# Nanobody design review: a HypC/HybG/HupF family chaperone

The target is a HypC/HybG/HupF family hydrogenase formation chaperone.

Target sequence: MCLAIPGKIVKIEGKTAEIDYSGEKRTANTSLIEVNKGDYVIVNAGFIMEKLNKEQAEQAIKEWENAGREDERNR

Starting nanobody, numbered sequentially: DVQLVESGGGLVNPGGSLRLSCAASGRTFGTYIDGWFRQAPGKEREFVVAIDDAGGTMDAVSLEGRFTISRDNAKNTVYLQINSLRPEDTAVYYCASGPVDPDDPDDYELHEVYWGQGTLVTVSS

Co-folded model of the target and the binder:
Amino acid sequence: MCLAIPGKIVKIEGKTAEIDYSGEKRTANTSLIEVNKGDYVIVNAGFIMEKLNKEQAEQAIKEWENAGREDERNR
Amino acid sequence: DVQLVESGGGLVNPGGSLRLSCAASGRTFGTYIDGWFRQAPGKEREFVVAIDDAGGTMDAVSLEGRFTISRDNAKNTVYLQINSLRPEDTAVYYCASGPVDPDDPDDYELHEVYWGQGTLVTVSS
Repeated sequence: MCLAIPGKIVKIEGKTAEIDYSGEKRTANTSLIEVNKGDYVIVNAGFIMEKLNKEQAEQAIKEWENAGREDERNR
Repeated sequence: DVQLVESGGGLVNPGGSLRLSCAASGRTFGTYIDGWFRQAPGKEREFVVAIDDAGGTMDAVSLEGRFTISRDNAKNTVYLQINSLRPEDTAVYYCASGPVDPDDPDDYELHEVYWGQGTLVTVSS
């Protein structure tokens, strides 16, 4: 199941980015959209799909926390 | 050599609907995530929707749920249904495809991403 929780890019090397999820780091492919260090992003199947501004990222996290009780989308 | 060919773009009125197709050929890797992206003139390419290898879909957080992806594996074709079209939806729409490692679907390191040439959707203002 691919998580819809945003992570923050902390490092970019070529086609890959290191993304921080509250201290846990994962890597993802950067080939689909342009991203920069510090961007909030959503990853699916190892690919960075969507870039969010800080407000959108905070709202998405809030929605994820609420939805976790209902086990809605791809959950 | 993977090829993706989009079709179905055109001029539509606000409030209308449009279905785009992405015909794929040459896929030698076993599983793929497929997606639609769009790029308006002078803007960065942005995510619209995606469908993973198991058929799970993901919609862009930044967009309202007016976009629906589907896939017909027998025809190697991915579709984008766009409803309630607005002038801000005017863009070149691209399909994209990336192979997924079924043993580690979050491992991206060696995956190449393939893009179509795009199809133009114009919504009159």

All structures and outcomes below are predictions from a structural model, plausible but not verified by experiment.

1. The candidate with A50→G, A96→P and Y108→E ranks worse than its parent, the starting nanobody. In the parent, Y108 in CDR3 lies against target T27, A28, N29 and G46 and hydrogen-bonds to T27 and N29, while A50 and A96 only graze target M49 and L32, respectively. The candidate cannot be placed reliably on the target. Losing the ring or disturbing the fold with glycine or proline could be responsible, but the mutations cannot be separated.

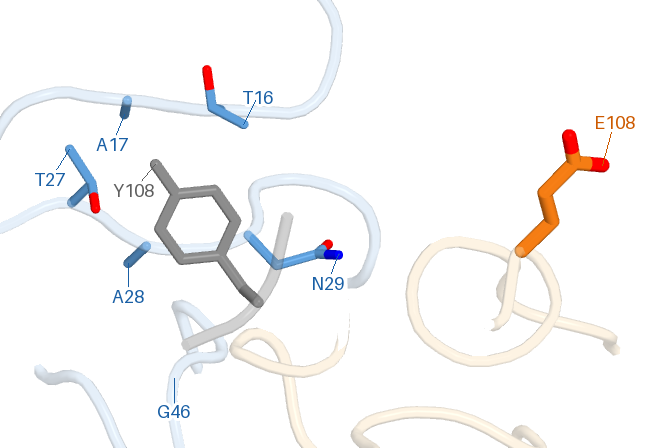
Y108→E overlaid on the parent's pose near target T27, A28, N29 and G46, with the old side chain gray, the new one orange and target residues blue. In every panel, a dashed line is a polar contact in that particular model; the text goes by what most predictions agree on, which may be fewer bonds.

2. M58→R, in CDR2, leaves predicted binding about the same. Methionine rests on target I42, N44 and M49, and arginine keeps only I42. Elsewhere, binder R45 gains a hydrogen bond to the backbone of target S31. The parent stays.

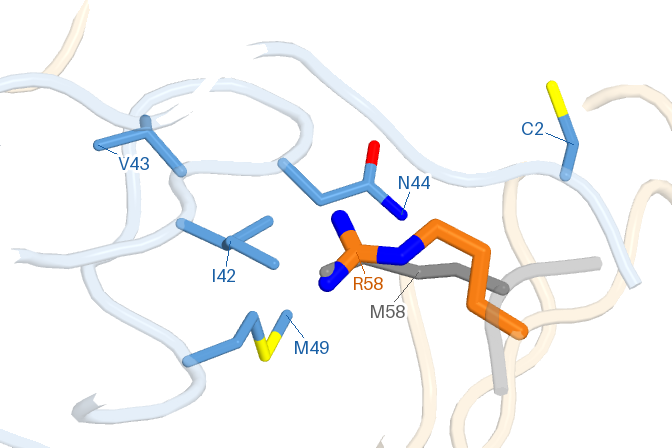
M58→R beside target I42, N44 and M49.

3. With D59→Y, also in CDR2, the candidate ranks level with the parent. Both side chains merely brush target E50, so the ring finds no new surface to cover.

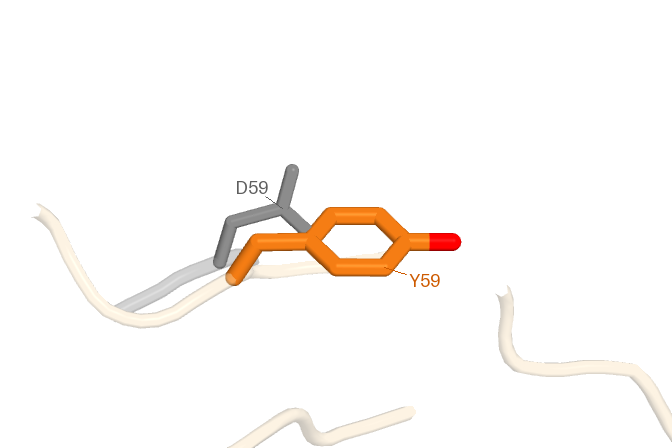
D59→Y, with no target residue near enough to be drawn.

4. G98→M, in CDR3, is expected to give a stronger binder. Glycine hardly reaches target F47, whereas methionine settles against target L32, F47 and M49. A flexible, nonpolar side chain probably fills space left open over this hydrophobic patch. This candidate becomes the parent.

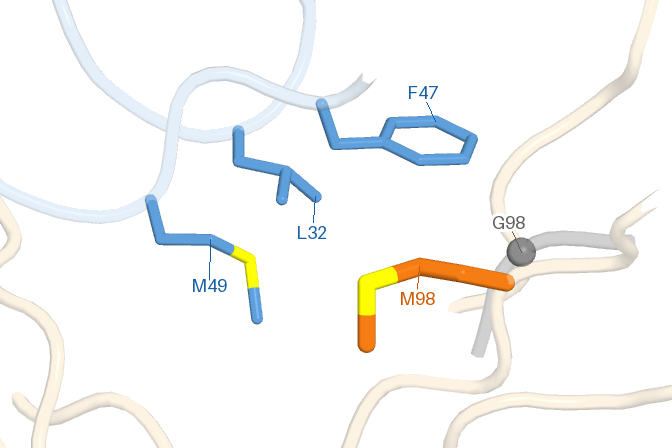
G98→M with target L32, F47 and M49.

5. Combining M98→L, E109→Y and H111→Y in CDR3 makes little difference to the ranking. Leucine keeps target L32 and F47 but loses M49. Y109 reaches target T16, where glutamate had no lasting contact, and Y111 skims target N29 as histidine did. Gains and losses may cancel, and the parent is retained.

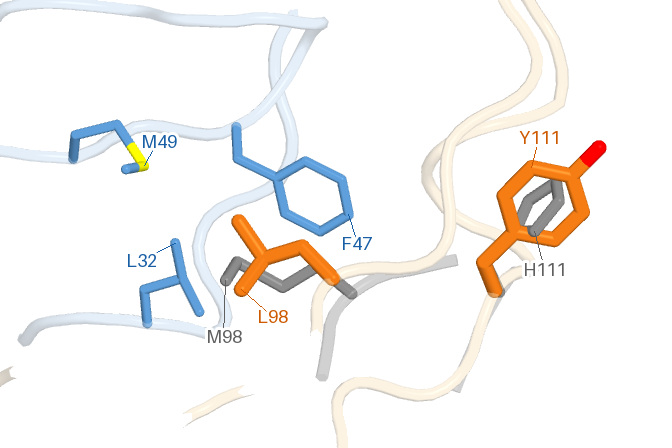
M98→L and H111→Y, shown with target L32, F47 and M49.

6. Predicted binding is essentially unchanged by T57→S. Neither residue at this CDR2 position holds a contact with the target. Binder V100 slips off target A45 without evident cost.

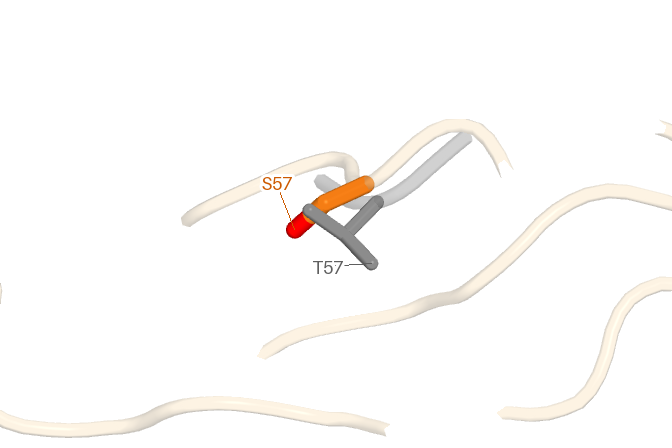
T57→S, with no target residue within drawing distance.

7. The candidate carrying I33→L, D59→Y and V113→L ranks alongside the parent. In CDR1, L33 rests on target N44 and M49, where isoleucine only grazed N44 and A45. In CDR3, L113 keeps target L32 but trades F47 for S31. Position 59 still just brushes target E50. These similar side chains seem to rearrange the packing without improving it.

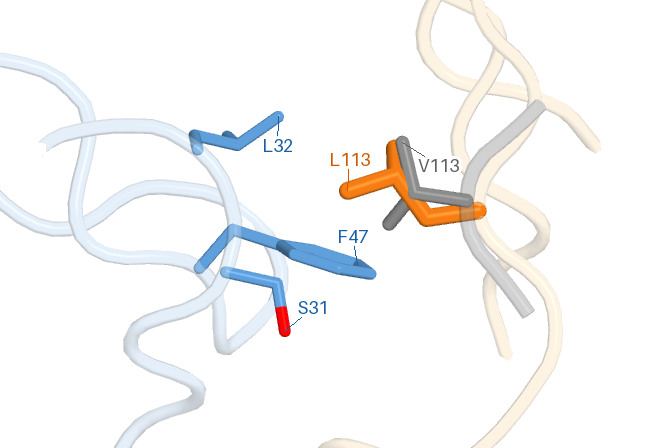
V113→L next to target S31, L32 and F47.

8. Y108→L is expected to bind about as well as the parent. In this parent the tyrosine makes only glancing contact with target T27 and N29. Leucine sits against target A28 and N29, and binder H111 gains a backbone hydrogen bond to N29. The aromatic ring appears dispensable here, but the mutation is not carried forward.

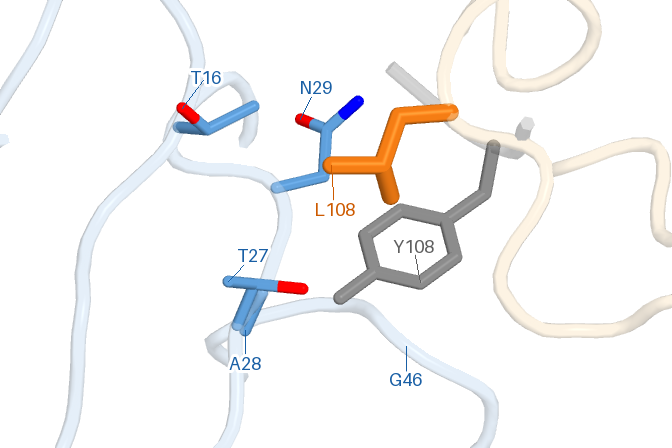
Y108→L among target T27, A28, N29 and G46.

9. Together, M98→R, Y108→L and V113→T rank far worse, and the model finds no dependable binding arrangement. In the parent, M98 and V113 both cover target L32 and F47, and M98 also covers M49. Since Y108→L is tolerated alone, the likelier cause is placing a charge and a hydroxyl on that hydrophobic patch, though their shares are unknown.

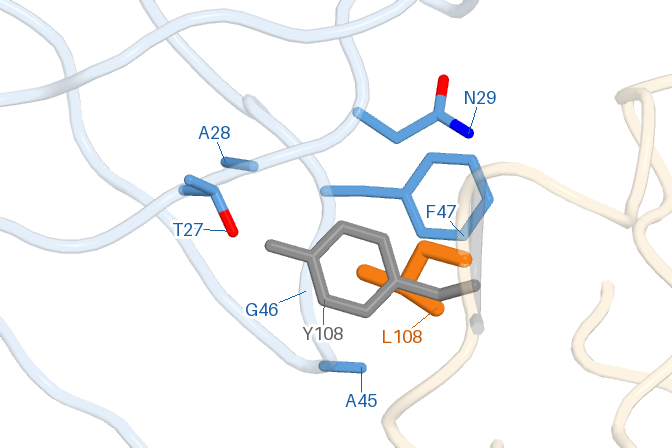
Y108→L near target T27, A28, N29 and G46.

10. I33→Y, D59→R and Y108→F produce no clear shift in predicted binding. Y33 leans on target A45 and F108 on target T27, firming up contacts that were faint. R59 only skims target M1 and E50, forming no salt bridge despite its charge. The parent stands.

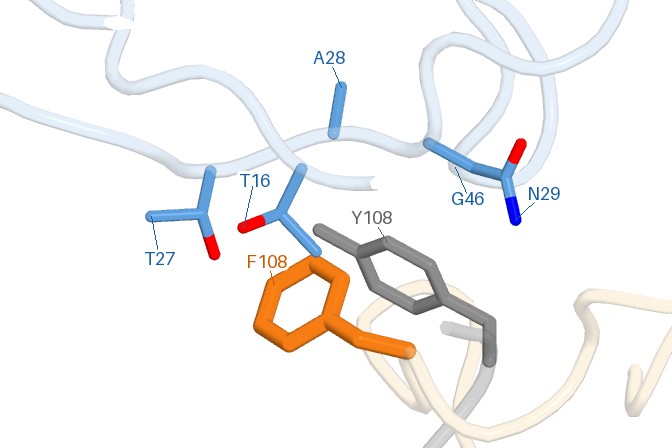
Y108→F beside target T27, A28 and N29.

11. With I33→G, A50→S and D59→L, the ranking again holds steady. Positions 33 and 59 give up their light contacts, S50 in CDR2 grazes target N44 as well as M49, and binder V100 leaves target A45. That even glycine is tolerated at 33 suggests this side chain contributes little in this parent.

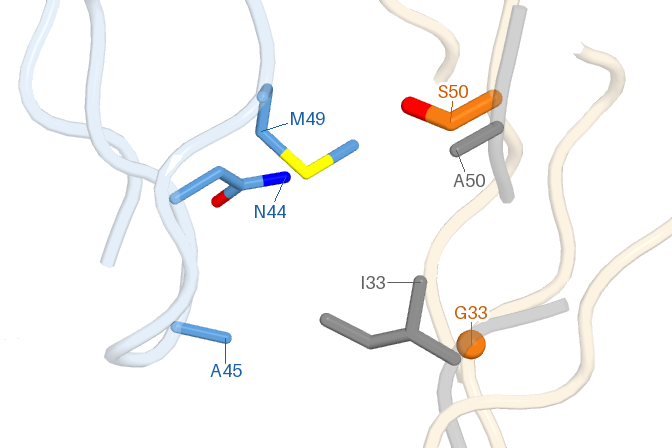
A50→S and I33→G with target N44, A45 and M49.

12. For M58→R, P99→W and E109→S, predicted binding is stronger. Methionine 58 rested only on target N44. Arginine lies along target M1, I42 and N44, hydrogen-bonds to N44 and forms a salt bridge with target E50, using both its long stem and its charged tip. In CDR3, S109 and H111 gain backbone hydrogen bonds to target K15, while W99, like proline, scarcely meets target F47. Binder A50 and V61 pick up target M49 and I42, respectively, and V100 loses A45. M58→R alone was neutral in candidate 2, so any benefit from it seems to depend on its surroundings. All three mutations enter the new parent.

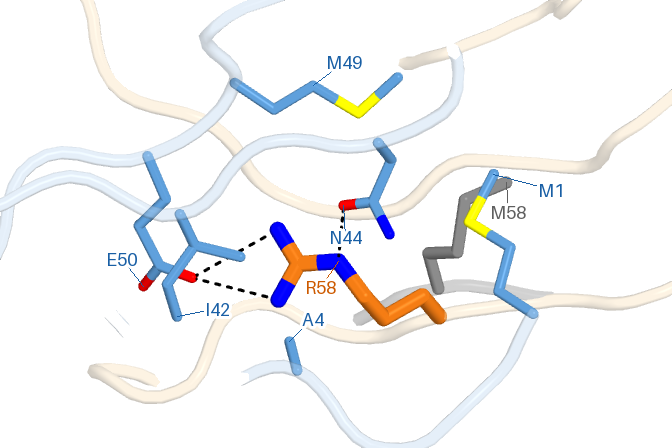
M58→R with target M1, I42, N44 and E50.

13. D52→Y, M98→L and V100→L give what is expected to be a weaker binder. In CDR2, Y52 leaves the aspartate's contact with target M1 and hydrogen-bonds to target N44 instead. L98 keeps target L32, F47 and M49, and L100 sits more firmly on F47 than valine did. However, binder I33 loses target A45 and binder A50 loses target M49. The added bulk may displace these neighbors, but no single mutation can be blamed.

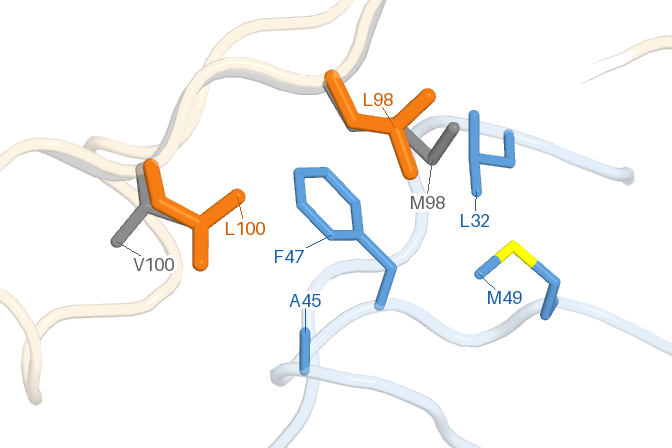
M98→L and V100→L with target L32, A45, F47 and M49.

14. S109→N ranks about the same as the parent. The hydrogen bond to target K15 survives, as might be expected of one made through the backbone. Asparagine adds contact with target T16, while binder E112 loses a salt bridge to K15. Serine stays.

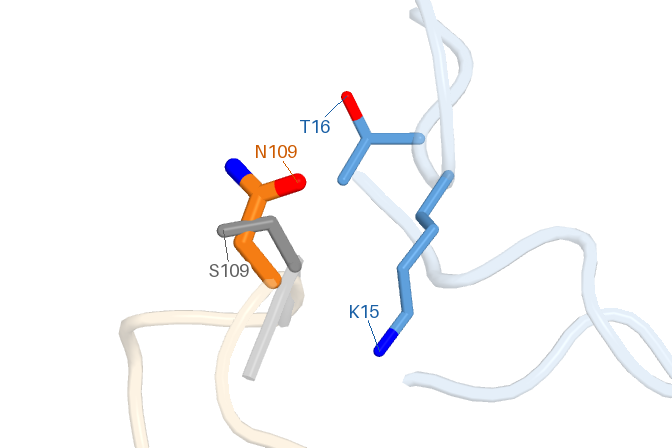
S109→N beside target K15 and T16.

15. Predicted binding is far weaker with G56→Y, T57→D and M98→Y. Y98 keeps target F47 but abandons L32 and M49 for N29. In CDR2, Y56 loses glycine's faint contact with target M1, which D57 still grazes. Hydrogen bonds from binder R58 to target N44 and binder S109 to target K15 also disappear, as does V61's contact with target I42. Poor coverage of the hydrophobic patch is a plausible cause, although the CDR2 mutations may contribute.

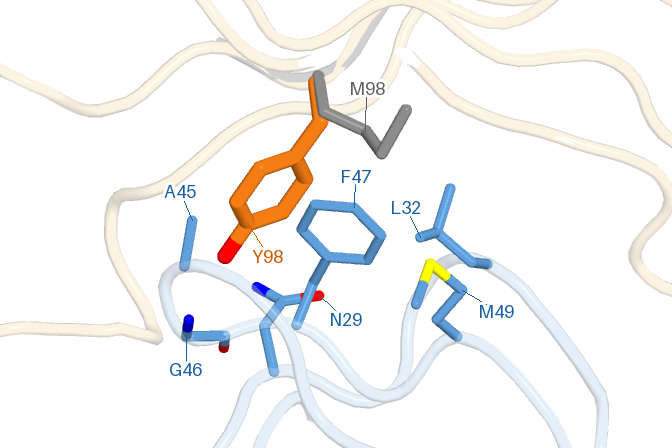
M98→Y among target N29, L32, F47 and M49.

16. M98→F on its own ranks worse. Phenylalanine meets the same target L32, F47 and M49 as methionine, yet binder A50 loses target M49, and the hydrogen bonds from binder R58 to target N44 and binder H111 to target K15 vanish. The rigid ring probably fits the patch only by shifting the rest of the interface. Methionine is kept.

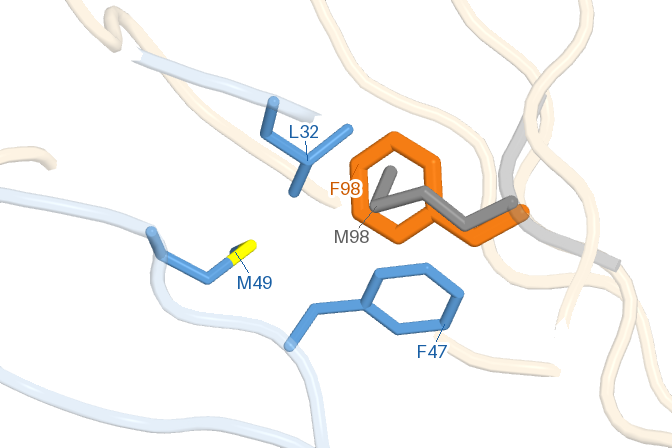
M98→F with target L32, F47 and M49.

17. The candidate with T57→S and Y108→P ranks better and replaces the parent. S57 brushes target M1 as threonine did. In this parent Y108 lies against target T27, A28, N29 and G46, and proline keeps all but G46, along with the backbone hydrogen bond to N29. Binder I33 and A50 gain target M1, and R58 gains target L3. In exchange, A50 loses target M49, V61 loses target I42, and S62 loses a hydrogen bond to target E50. Proline may steady CDR3 in its bound shape. It is the likelier contributor, since T57→S was neutral in candidate 6, but that was on an earlier parent.

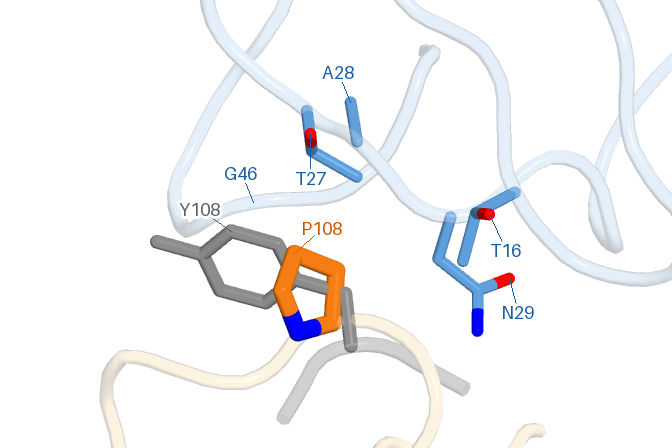
Y108→P beside target T27, A28 and N29.

Candidate 17 is the best design overall. It carries T57→S, M58→R, G98→M, P99→W, Y108→P and E109→S, ranks far better than the starting nanobody, and has a confidently predicted interface.

Final sequence: DVQLVESGGGLVNPGGSLRLSCAASGRTFGTYIDGWFRQAPGKEREFVVAIDDAGGSRDAVSLEGRFTISRDNAKNTVYLQINSLRPEDTAVYYCASMWVDPDDPDDPSLHEVYWGQGTLVTVSS

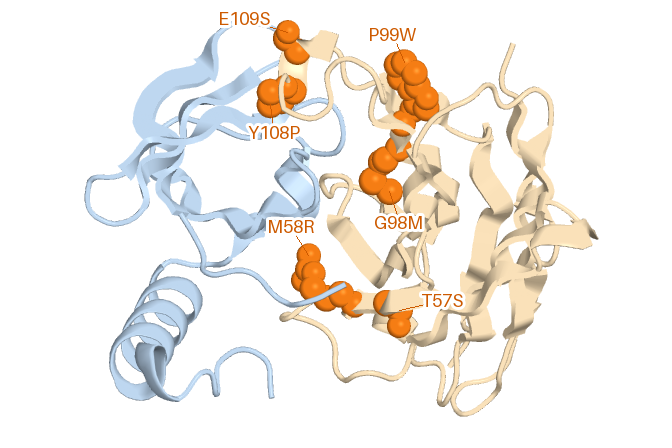
The final complex, with the target pale blue, the binder pale orange and side chains that differ from the start as orange spheres.

The predictions favor a binder that covers the hydrophobic patch of target L32, F47 and M49 with nonpolar side chains. Methionine at binder position 98 has the clearest support, with V113 and framework F37, F47 and W115 sharing the patch. Leucine at 98 appears only in neutral or worse combinations. The framework also supplies unmutated polar contacts: binder E44 pairs with target K51, R45 bonds to the backbone of target L32, and the V61 backbone bonds to target E50.

Around that core, the best-ranked designs use arginine at 58 to reach target N44 and E50, and the final one gathers binder I33, A50 and D52 around target M1. In CDR3 it holds target N29 and K15 through the backbone of P108 and H111, so loop shape may matter more there than side-chain size. Changes at 33, 57 and 59 offer little evident gain. The predictions argue against aromatic rings at 98 and, less directly, against charged or polar side chains at 98 and 113.